Notes on a minibinder for a C-type lectin domain protein

The target is C-type lectin domain family 2 member L-like, from Neognathae; the sequence shown may be one domain of it.

Target sequence: VKPETFHHGKFLPEQCPSGWIGFKKKCYFISEEEKNWTSSQTFCIKNQSQLVVFENQEEMTFIFKVAKLLKIDDSWIGLCKKGESFYWENDVALQVNLFQIRNHSECVYLDAFTISTSACSLPRRWICVQSP

Starting binder sequence: SILELLIELLSEAENPSQLMAFFVKYGKRDGDLDKEDLKRIKEVLKEYKDSEGYDEALSEVEEAIKKHEEQ

The two are predicted to dock like this:
Amino acid sequence: VKPETFHHGKFLPEQCPSGWIGFKKKCYFISEEEKNWTSSQTFCIKNQSQLVVFENQEEMTFIFKVAKLLKIDDSWIGLCKKGESFYWENDVALQVNLFQIRNHSECVYLDAFTISTSACSLPRRWICVQSP
Amino acid sequence: SILELLIELLSEAENPSQLMAFFVKYGKRDGDLDKEDLKRIKEVLKEYKDSEGYDEALSEVEEAIKKHEEQ
């Protein structure tokens, strides 16, 4: 069982960890548990990943479709308020022409076919992404 | 439909066996899929028979078909 152990501590770039879903060279973890936003972020970091970031429409569309198939309708994503603006966990500012945020809370979650905000302390499922 | 969505996502995912496993565990819905839909899902599964999780997914689909036949 030689290649299944991670004794050099690296994740192989073209293979997702067990239980993760692969799409366009990225791996996505969809939780079964609920955690607040910060605890969800910590889980992702501990697993060599981050709360999900959508870098393009294809990634967003894929994840929304997966959420629909699996009956997941409120998951934390890697977007939160910094000052007056929202930033993805990769430090890219939210493009307001692509998303409307209708609430004034600080943390963002996937809400069916859109994104919404709520208090970061609320427990929700979460999605991690791992990029090579 | 859910069947169309499943087929689309299986073609897009890089590891369709994991998506299939999640669908079997969480995604299929009593009452959302009739017997004919389940038979079509069974046909779709044939494209992934070499994938990890195929036998489990097939067993779950066949059991669901049998459940419809026993009503």

The structures here, and every effect on binding, come from a structure prediction model's scoring of the interface; nothing was measured at the bench.

The first edit is E14→D, in the loop after the binder's first helix. E14 pairs backbone to backbone with target G22, lies against G22, F23 and K24, and its side chain hydrogen-bonds to the backbone of K24 and K25. After E14→D, the binder is predicted to bind as before. D14 keeps the G22 pairing and those side-chain bonds, adding one to the backbone of F23, while binder Q18 loses its bond to G19. Aspartate is shorter but carries the same charge, which probably explains the small effect. The working design keeps E14.

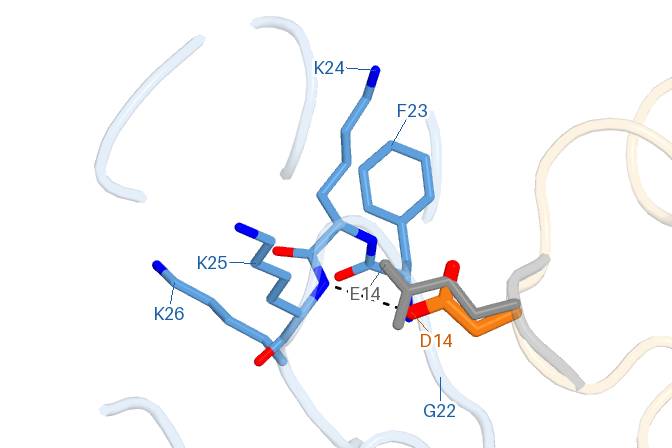
Close-up of E14→D, with the old side chain gray, the new one orange and target residues G22, F23, K24, K25 and K26 blue. Only one of the repeated predictions is pictured each time, with dashes for its possible hydrogen bonds; the text counts only contacts that most of the models share.

The next design joins A13→R, in the same loop, to Q18→E, in the second helix. A13 rests on target F62; Q18 touches G19 and hydrogen-bonds to its backbone. Introduced into the binder, the pair gives a predicted affinity that is severely compromised. The model no longer settles on a placement for the binder, so there are no new contacts to read. Both edits put a charge where an uncharged residue sat, a likely cost, though the pair can't be split. Neither is kept.

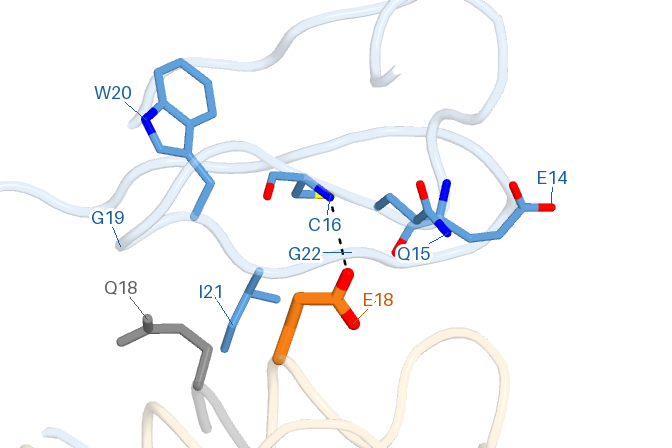
Close-up of Q18→E, with target residues E14, Q15, C16, G19, W20, I21 and G22.

Now L9→N, in the first helix, comes with L19→V, in the second. L9 sits among target F62, K65, V66 and L69; L19 makes only slight contact with I21 and L69. L9→N with L19→V, applied to this binder, yields a much looser predicted binder of the target. Again no reliable placement emerges. Polar asparagine is probably a poor replacement for leucine in a largely greasy pocket, but the L19 edit may share the blame. The working design is unchanged.

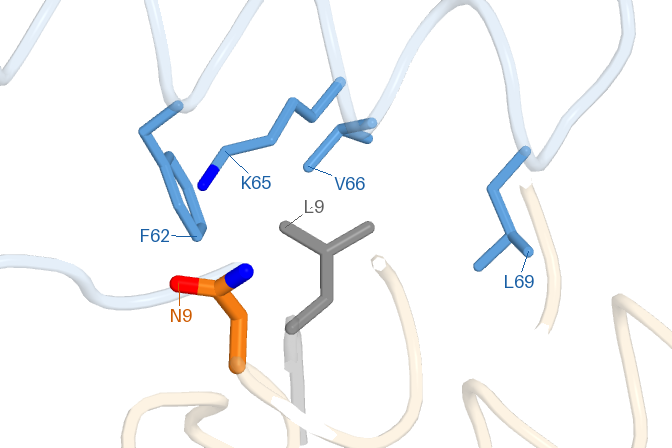
Close-up of L9→N, the variant laid onto the earlier design's pose, with target residues F62, K65, V66 and L69.

Two edits in the second helix follow, F22→G and R29→A. F22 packs against target I21 and L70. R29 hydrogen-bonds to the backbone of K68 and lies along K71, whose charge matches its own. The F22→G and R29→A mutations are predicted to compromise affinity for the target. G22 keeps only a faint touch on L70 and A29 has no steady contact, although binder I2 now reaches L69. Both new residues are too small to replace what was lost, a plausible reason for the drop. Both edits are dropped.

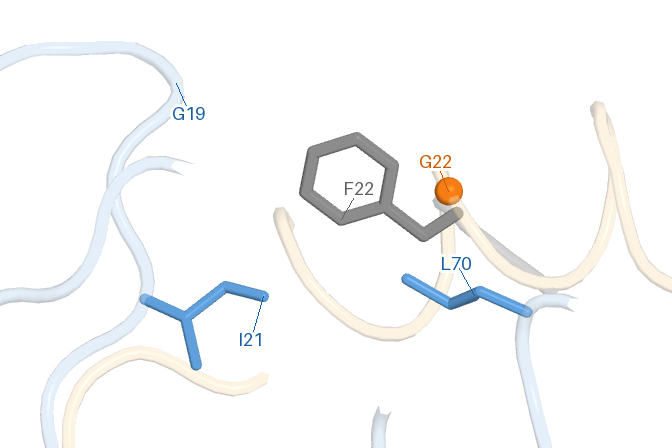
Close-up of F22→G, with target residues G19, I21 and L70.

The first helix takes two charges next, I2→E and L9→K. I2 only grazes target L69, while L9 fills the site between F62, K65, V66 and L69. After I2→E and L9→K, the binder is predicted to bind far more loosely. The model finds no dependable placement. At position 9 a lysine would bring positive charge towards target K65 and into greasy surroundings, a likely penalty, but I2→E is not tested apart from it. The working design stays as it was.

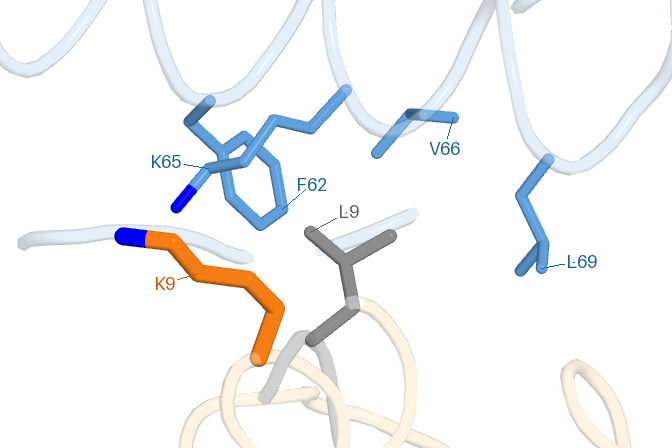
Close-up of L9→K, the variant laid onto the earlier design's pose, with target residues F62, K65, V66 and L69.

A greasy replacement is tried at the same position: L9→F, together with A13→N. L9 has the same four target neighbors as before, and A13 still leans on F62. Introduced into the binder, L9→F with A13→N gives a predicted affinity that is compromised. F9 keeps all four of L9's neighbors, but N13 has only weak contact with F23 and F62, and the whole pose shifts. Binder E8 loses its salt bridge with K65 and L5 its contact there, while L19 and F23 gain contacts on I21 and V66. The larger ring may force the shift, though A13→N could also contribute. Neither edit is carried forward.

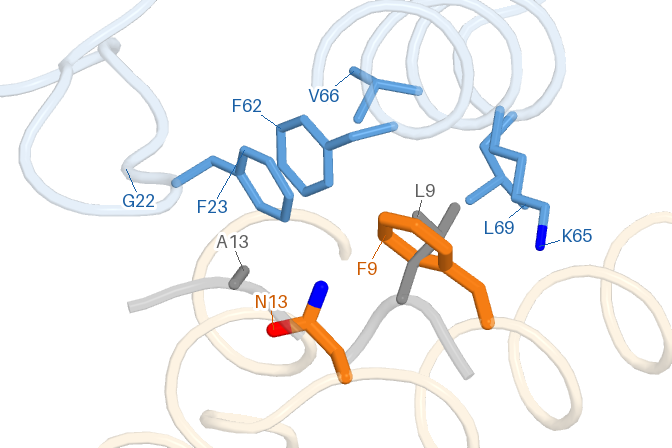
Close-up of L9→F and A13→N, with target residues G22, F23, F62, K65, V66 and L69.

Y26→S is a single edit in the second helix. Y26 lies against target E32 and hydrogen-bonds to it. Y26→S, applied to this binder, yields a tighter predicted binder of the target. S26 gives up E32 and instead hydrogen-bonds to the backbone of L70, and binder I2 now packs against L69. A small polar side chain probably suits this spot beside L70 better than a bulky ring. Being alone, the edit takes the credit, and S26 enters the working design.

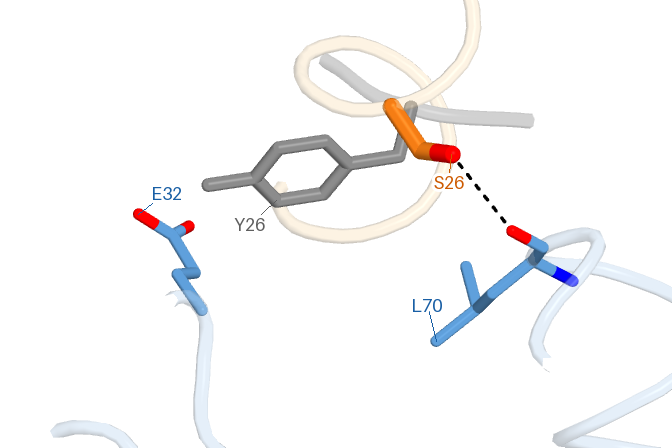
Close-up of Y26→S, with target residues E32 and L70.

L9→F returns, now with L19→V. L9 still packs among F62, K65, V66 and L69, and L19 lightly touches I21, V66 and L69. The L9→F and L19→V mutations are predicted to compromise affinity for the target heavily. No trustworthy placement comes back. Valine is smaller than leucine and may fill the space at position 19 less well, but neither edit is isolated, and the contacts offer no explanation. Both leucines stay.

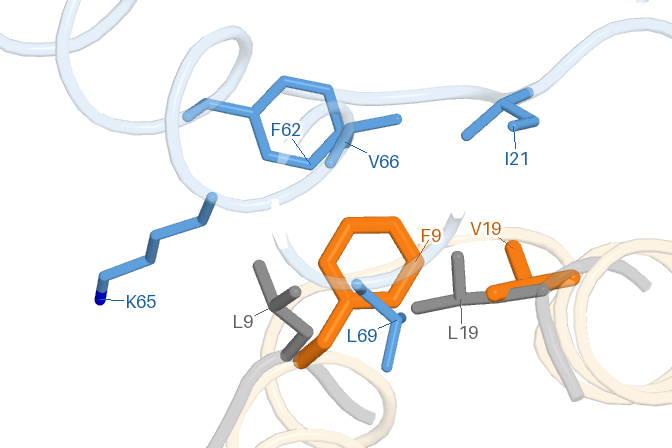
Close-up of L9→F and L19→V, with target residues I21, F62, K65, V66 and L69.

Two smaller greasy residues are placed in the first helix, I2→V and L9→V. I2 now packs on target L69, and L9 on its usual four neighbors. After I2→V and L9→V, the binder is predicted to bind as before. V9 keeps F62, K65 and L69 but loses V66; V2 holds L69 only weakly, and L19 gains contact with I21. Valine is still greasy, which probably explains why so little changes. The working design keeps I2 and L9.

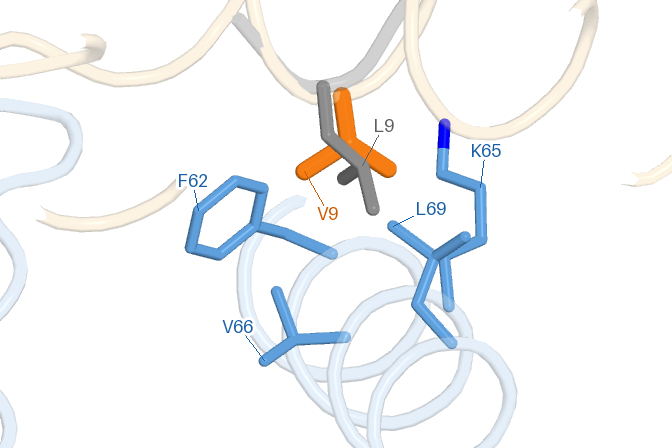
Close-up of L9→V, with target residues F62, K65, V66 and L69.

Next come L9→Y and Q18→M. L9 holds the same greasy site, and Q18 touches target G19 and hydrogen-bonds to its backbone. Introduced into the binder, L9→Y with Q18→M gives a predicted affinity that is badly compromised. The model can't place this variant with any certainty. Methionine cannot make glutamine's side-chain hydrogen bond, and tyrosine is bulkier and more polar than leucine; either could matter, and the pair doesn't say which. Both edits are left out.

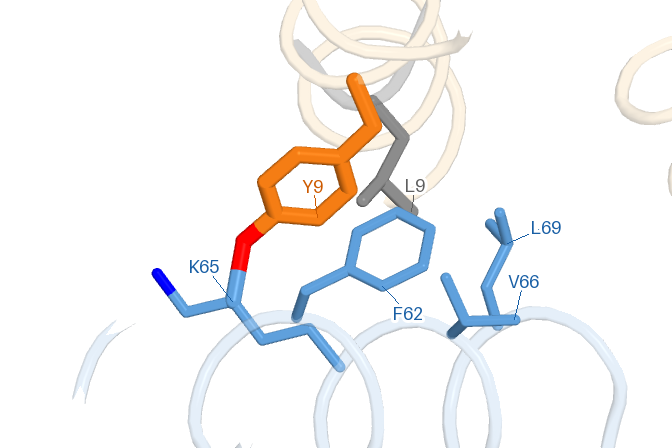
Close-up of L9→Y, with target residues F62, K65, V66 and L69.

E14→D comes back, this time with F22→N. E14 has the same contacts with G22, F23, K24 and K25 as at the start; F22 packs on target G19, I21 and L70. E14→D with F22→N, applied to this binder, yields a tighter predicted binder of the target. D14 again keeps its bonds in the G22 to K25 stretch. N22 gives up the packing for a side-chain hydrogen bond to the backbone of G19, and L19 gains V66. Since E14→D alone made little difference in the earlier background, F22→N may bring most of the gain, but this is not isolated. D14 and N22 join S26 in the working design.

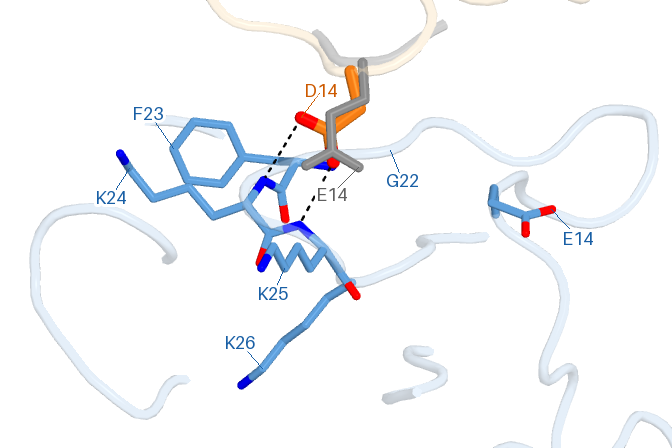
Close-up of E14→D, with target residues E14, G22, F23, K24, K25 and K26.

The next pair is E8→W, in the first helix, and N15→E, in the loop. E8 packs on target K65 and forms a salt bridge with it. N15 packs on I21, and its side chain hydrogen-bonds to the backbone of W20 and G22. The E8→W and N15→E mutations are predicted to compromise affinity for the target severely. W8 lies on F62 and K65 but has no charge to offer K65, and binder E12 loses its salt bridge there too. E15 moves to target Q15 and C16, abandoning N15's bonds. Losing those bonds and the charge pairing is a likely cause, with the two edits' shares unknown. E8 and N15 remain.

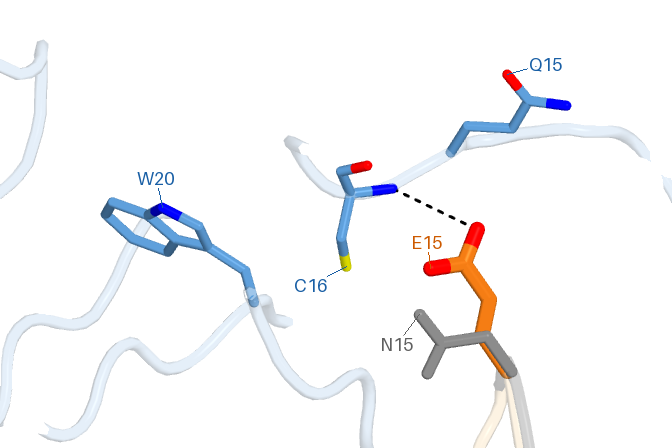
Close-up of N15→E, the old binder laid onto the new pose, with target residues Q15, C16 and W20.

K25→R, in the second helix, is paired with E52→P, in a loop further along. K25 forms a salt bridge with target E32, and E52 packs on target Q15. After K25→R and E52→P, the binder is predicted to bind tighter. Yet R25 only brushes E32 and P52 only brushes Q15. The contacts don't explain the gain, and neither edit can claim it. Both are carried forward.

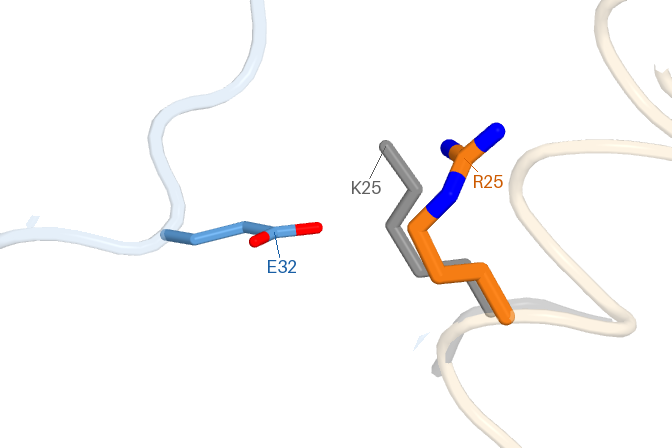
Close-up of K25→R, with target residue E32.

E12→Q, in the first helix, comes with E47→N, in the third. E12 packs on target F62 and forms a salt bridge with K65; E47 has no steady contact with the target. Introduced into the binder, the two edits give a predicted affinity that is conserved. Q12 loses the salt bridge but packs on F23 as well as F62, which may compensate; N47 still touches nothing steadily. The working design keeps E12 and E47.

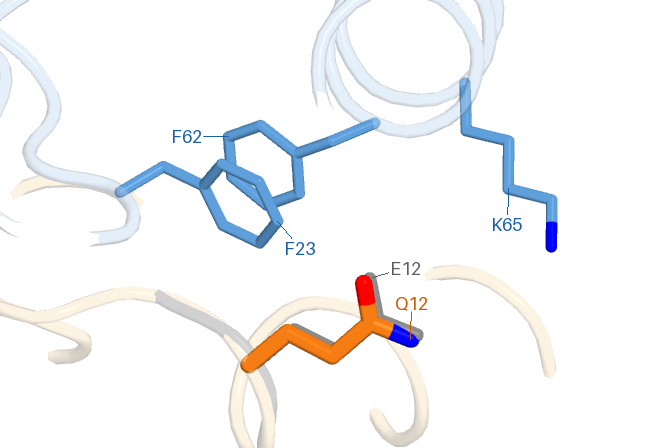
Close-up of E12→Q, with target residues F23, F62 and K65.

Two of the newer residues are now edited, D14→A and S26→D. D14's side chain hydrogen-bonds to the backbone of target F23, K24 and K25, and its own backbone pairs with G22. S26 packs on L70 and bonds to its backbone. D14→A with S26→D, applied to this binder, yields a looser predicted binder of the target. A14 keeps the G22 pairing but loses the side-chain bonds, which alanine cannot make. D26 gains a salt bridge with R125 but sits near E32, which shares its charge. The lost bonds are a likely reason, though the edits are not separated. D14 and S26 stay.

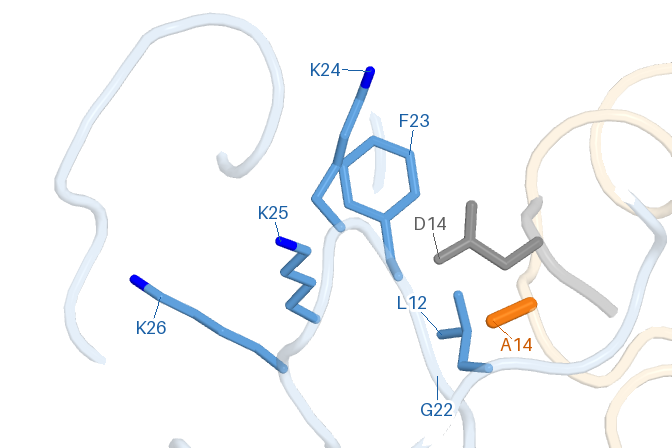
Close-up of D14→A, with target residues L12, G22, F23, K24, K25 and K26.

K49→P, in a loop, and H68→A, in the last helix, both lie away from the target, with no steady contact. The K49→P and H68→A mutations are predicted to compromise affinity for the target by a large margin. P49 and A68 still touch nothing, and binder E8 even packs on K65 again. The contacts don't account for the loss. Proline restricts the backbone, so a disturbed fold is possible, but that is a guess. Neither edit is kept.

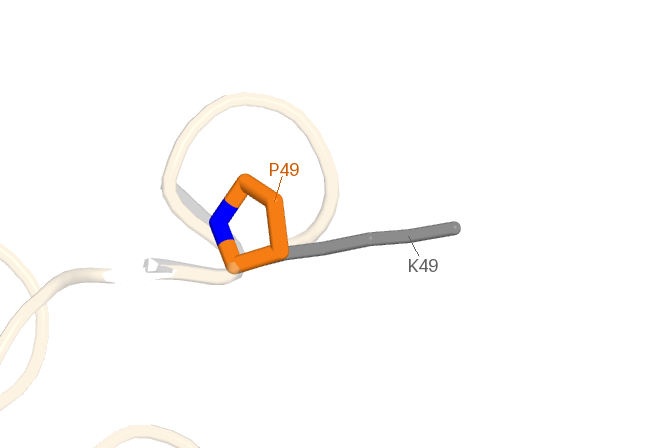
Close-up of K49→P, where no target residue is close enough to be drawn.

L9→Y is tried again, now with Q18→T. L9 packs on F62, K65, V66 and L69; Q18 packs on G19 and I21 and hydrogen-bonds to the backbone of G19. After L9→Y and Q18→T, the binder is predicted to bind more loosely. Y9 keeps only K65 and L69, and T18 keeps G19 without the hydrogen bond. Binder L5 loses K65 and L69, and E8 its salt bridge. Tyrosine's size and polarity probably suit this site poorly, but Q18→T may add to the loss. L9 and Q18 stay.

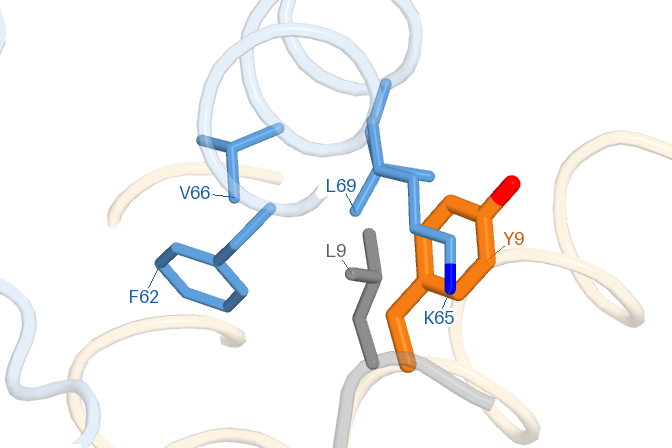
Close-up of L9→Y, with target residues F62, K65, V66 and L69.

K46→E, in the third helix, and K67→M, in the last, are both at positions without steady target contact. Introduced into the binder, they give a predicted affinity that is conserved. E46 and M67 also stay clear of the target, which fits the lack of effect. The working design is unchanged.

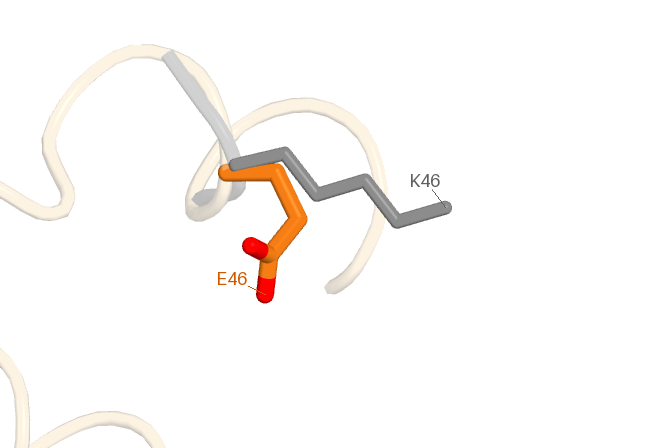
Close-up of K46→E, where no target residue is close enough to be drawn.

L19→Y, in the second helix, is joined by P52→V, in the loop. L19 packs on target I21, V66 and L69, while P52 only skims Q15. L19→Y with P52→V, applied to this binder, yields a looser predicted binder of the target. Y19 keeps I21 but loses V66 and L69, and Q18 loses its bond to the backbone of G19. V52 finds target L12, and E8 packs on K65. Tyrosine's bulk and polar group probably fit less well than leucine among these greasy residues, though P52→V is not ruled out. Both edits are dropped.

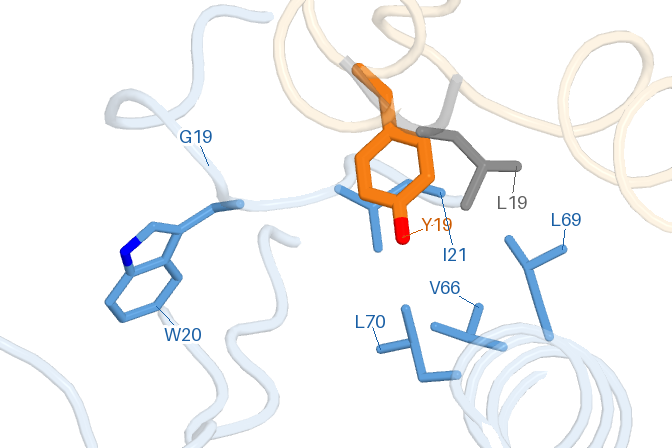
Close-up of L19→Y, with target residues G19, W20, I21, V66, L69 and L70.

The best design overall is therefore the one with Y26→S, E14→D, F22→N, K25→R and E52→P, predicted to bind far better than the start.

Final binder sequence: SILELLIELLSEADNPSQLMANFVRSGKRDGDLDKEDLKRIKEVLKEYKDSPGYDEALSEVEEAIKKHEEQ

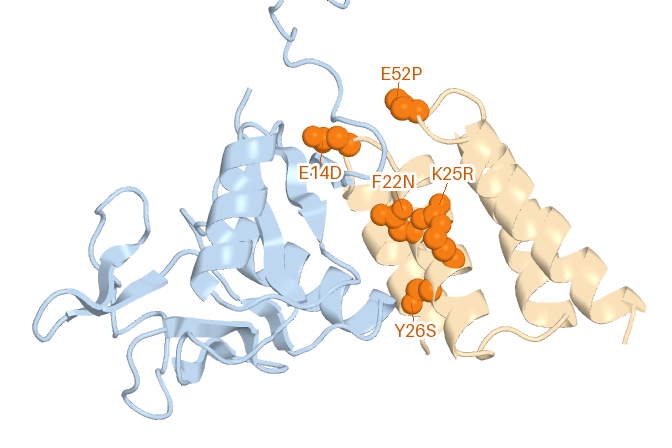
The whole final complex, target pale blue and binder pale orange, with the side chains that differ from the start as orange spheres.

For this target, the predictions favor a greasy first helix facing F62, K65, V66 and L69. Position 9 wants a mid-sized aliphatic side chain: leucine, or valine as tried beside I2→V. Every design with asparagine, lysine, phenylalanine or tyrosine there fares worse, though always with a second edit. Leucine also looks best at 19, with the same doubt. Acids at 8 and 12 suit K65, but the one at 12 seems dispensable.

Along the target's G19 to K25 stretch, the predictions favor side chains that hydrogen-bond to exposed backbone: aspartate or glutamate at 14, asparagine at 15 and 22, glutamine at 18. At 26, small serine, bonding to the backbone of L70, does better than tyrosine. R29 ends in a salt bridge with target E32 and is best left alone, though its loss was tested only alongside F22→G.

What to avoid is charge or excess bulk in the greasy site, and the loss of those backbone-directed side chains. Positions away from the target are not automatically free: K46→E with K67→M is harmless, while K49→P with H68→A is costly for reasons the contacts don't show.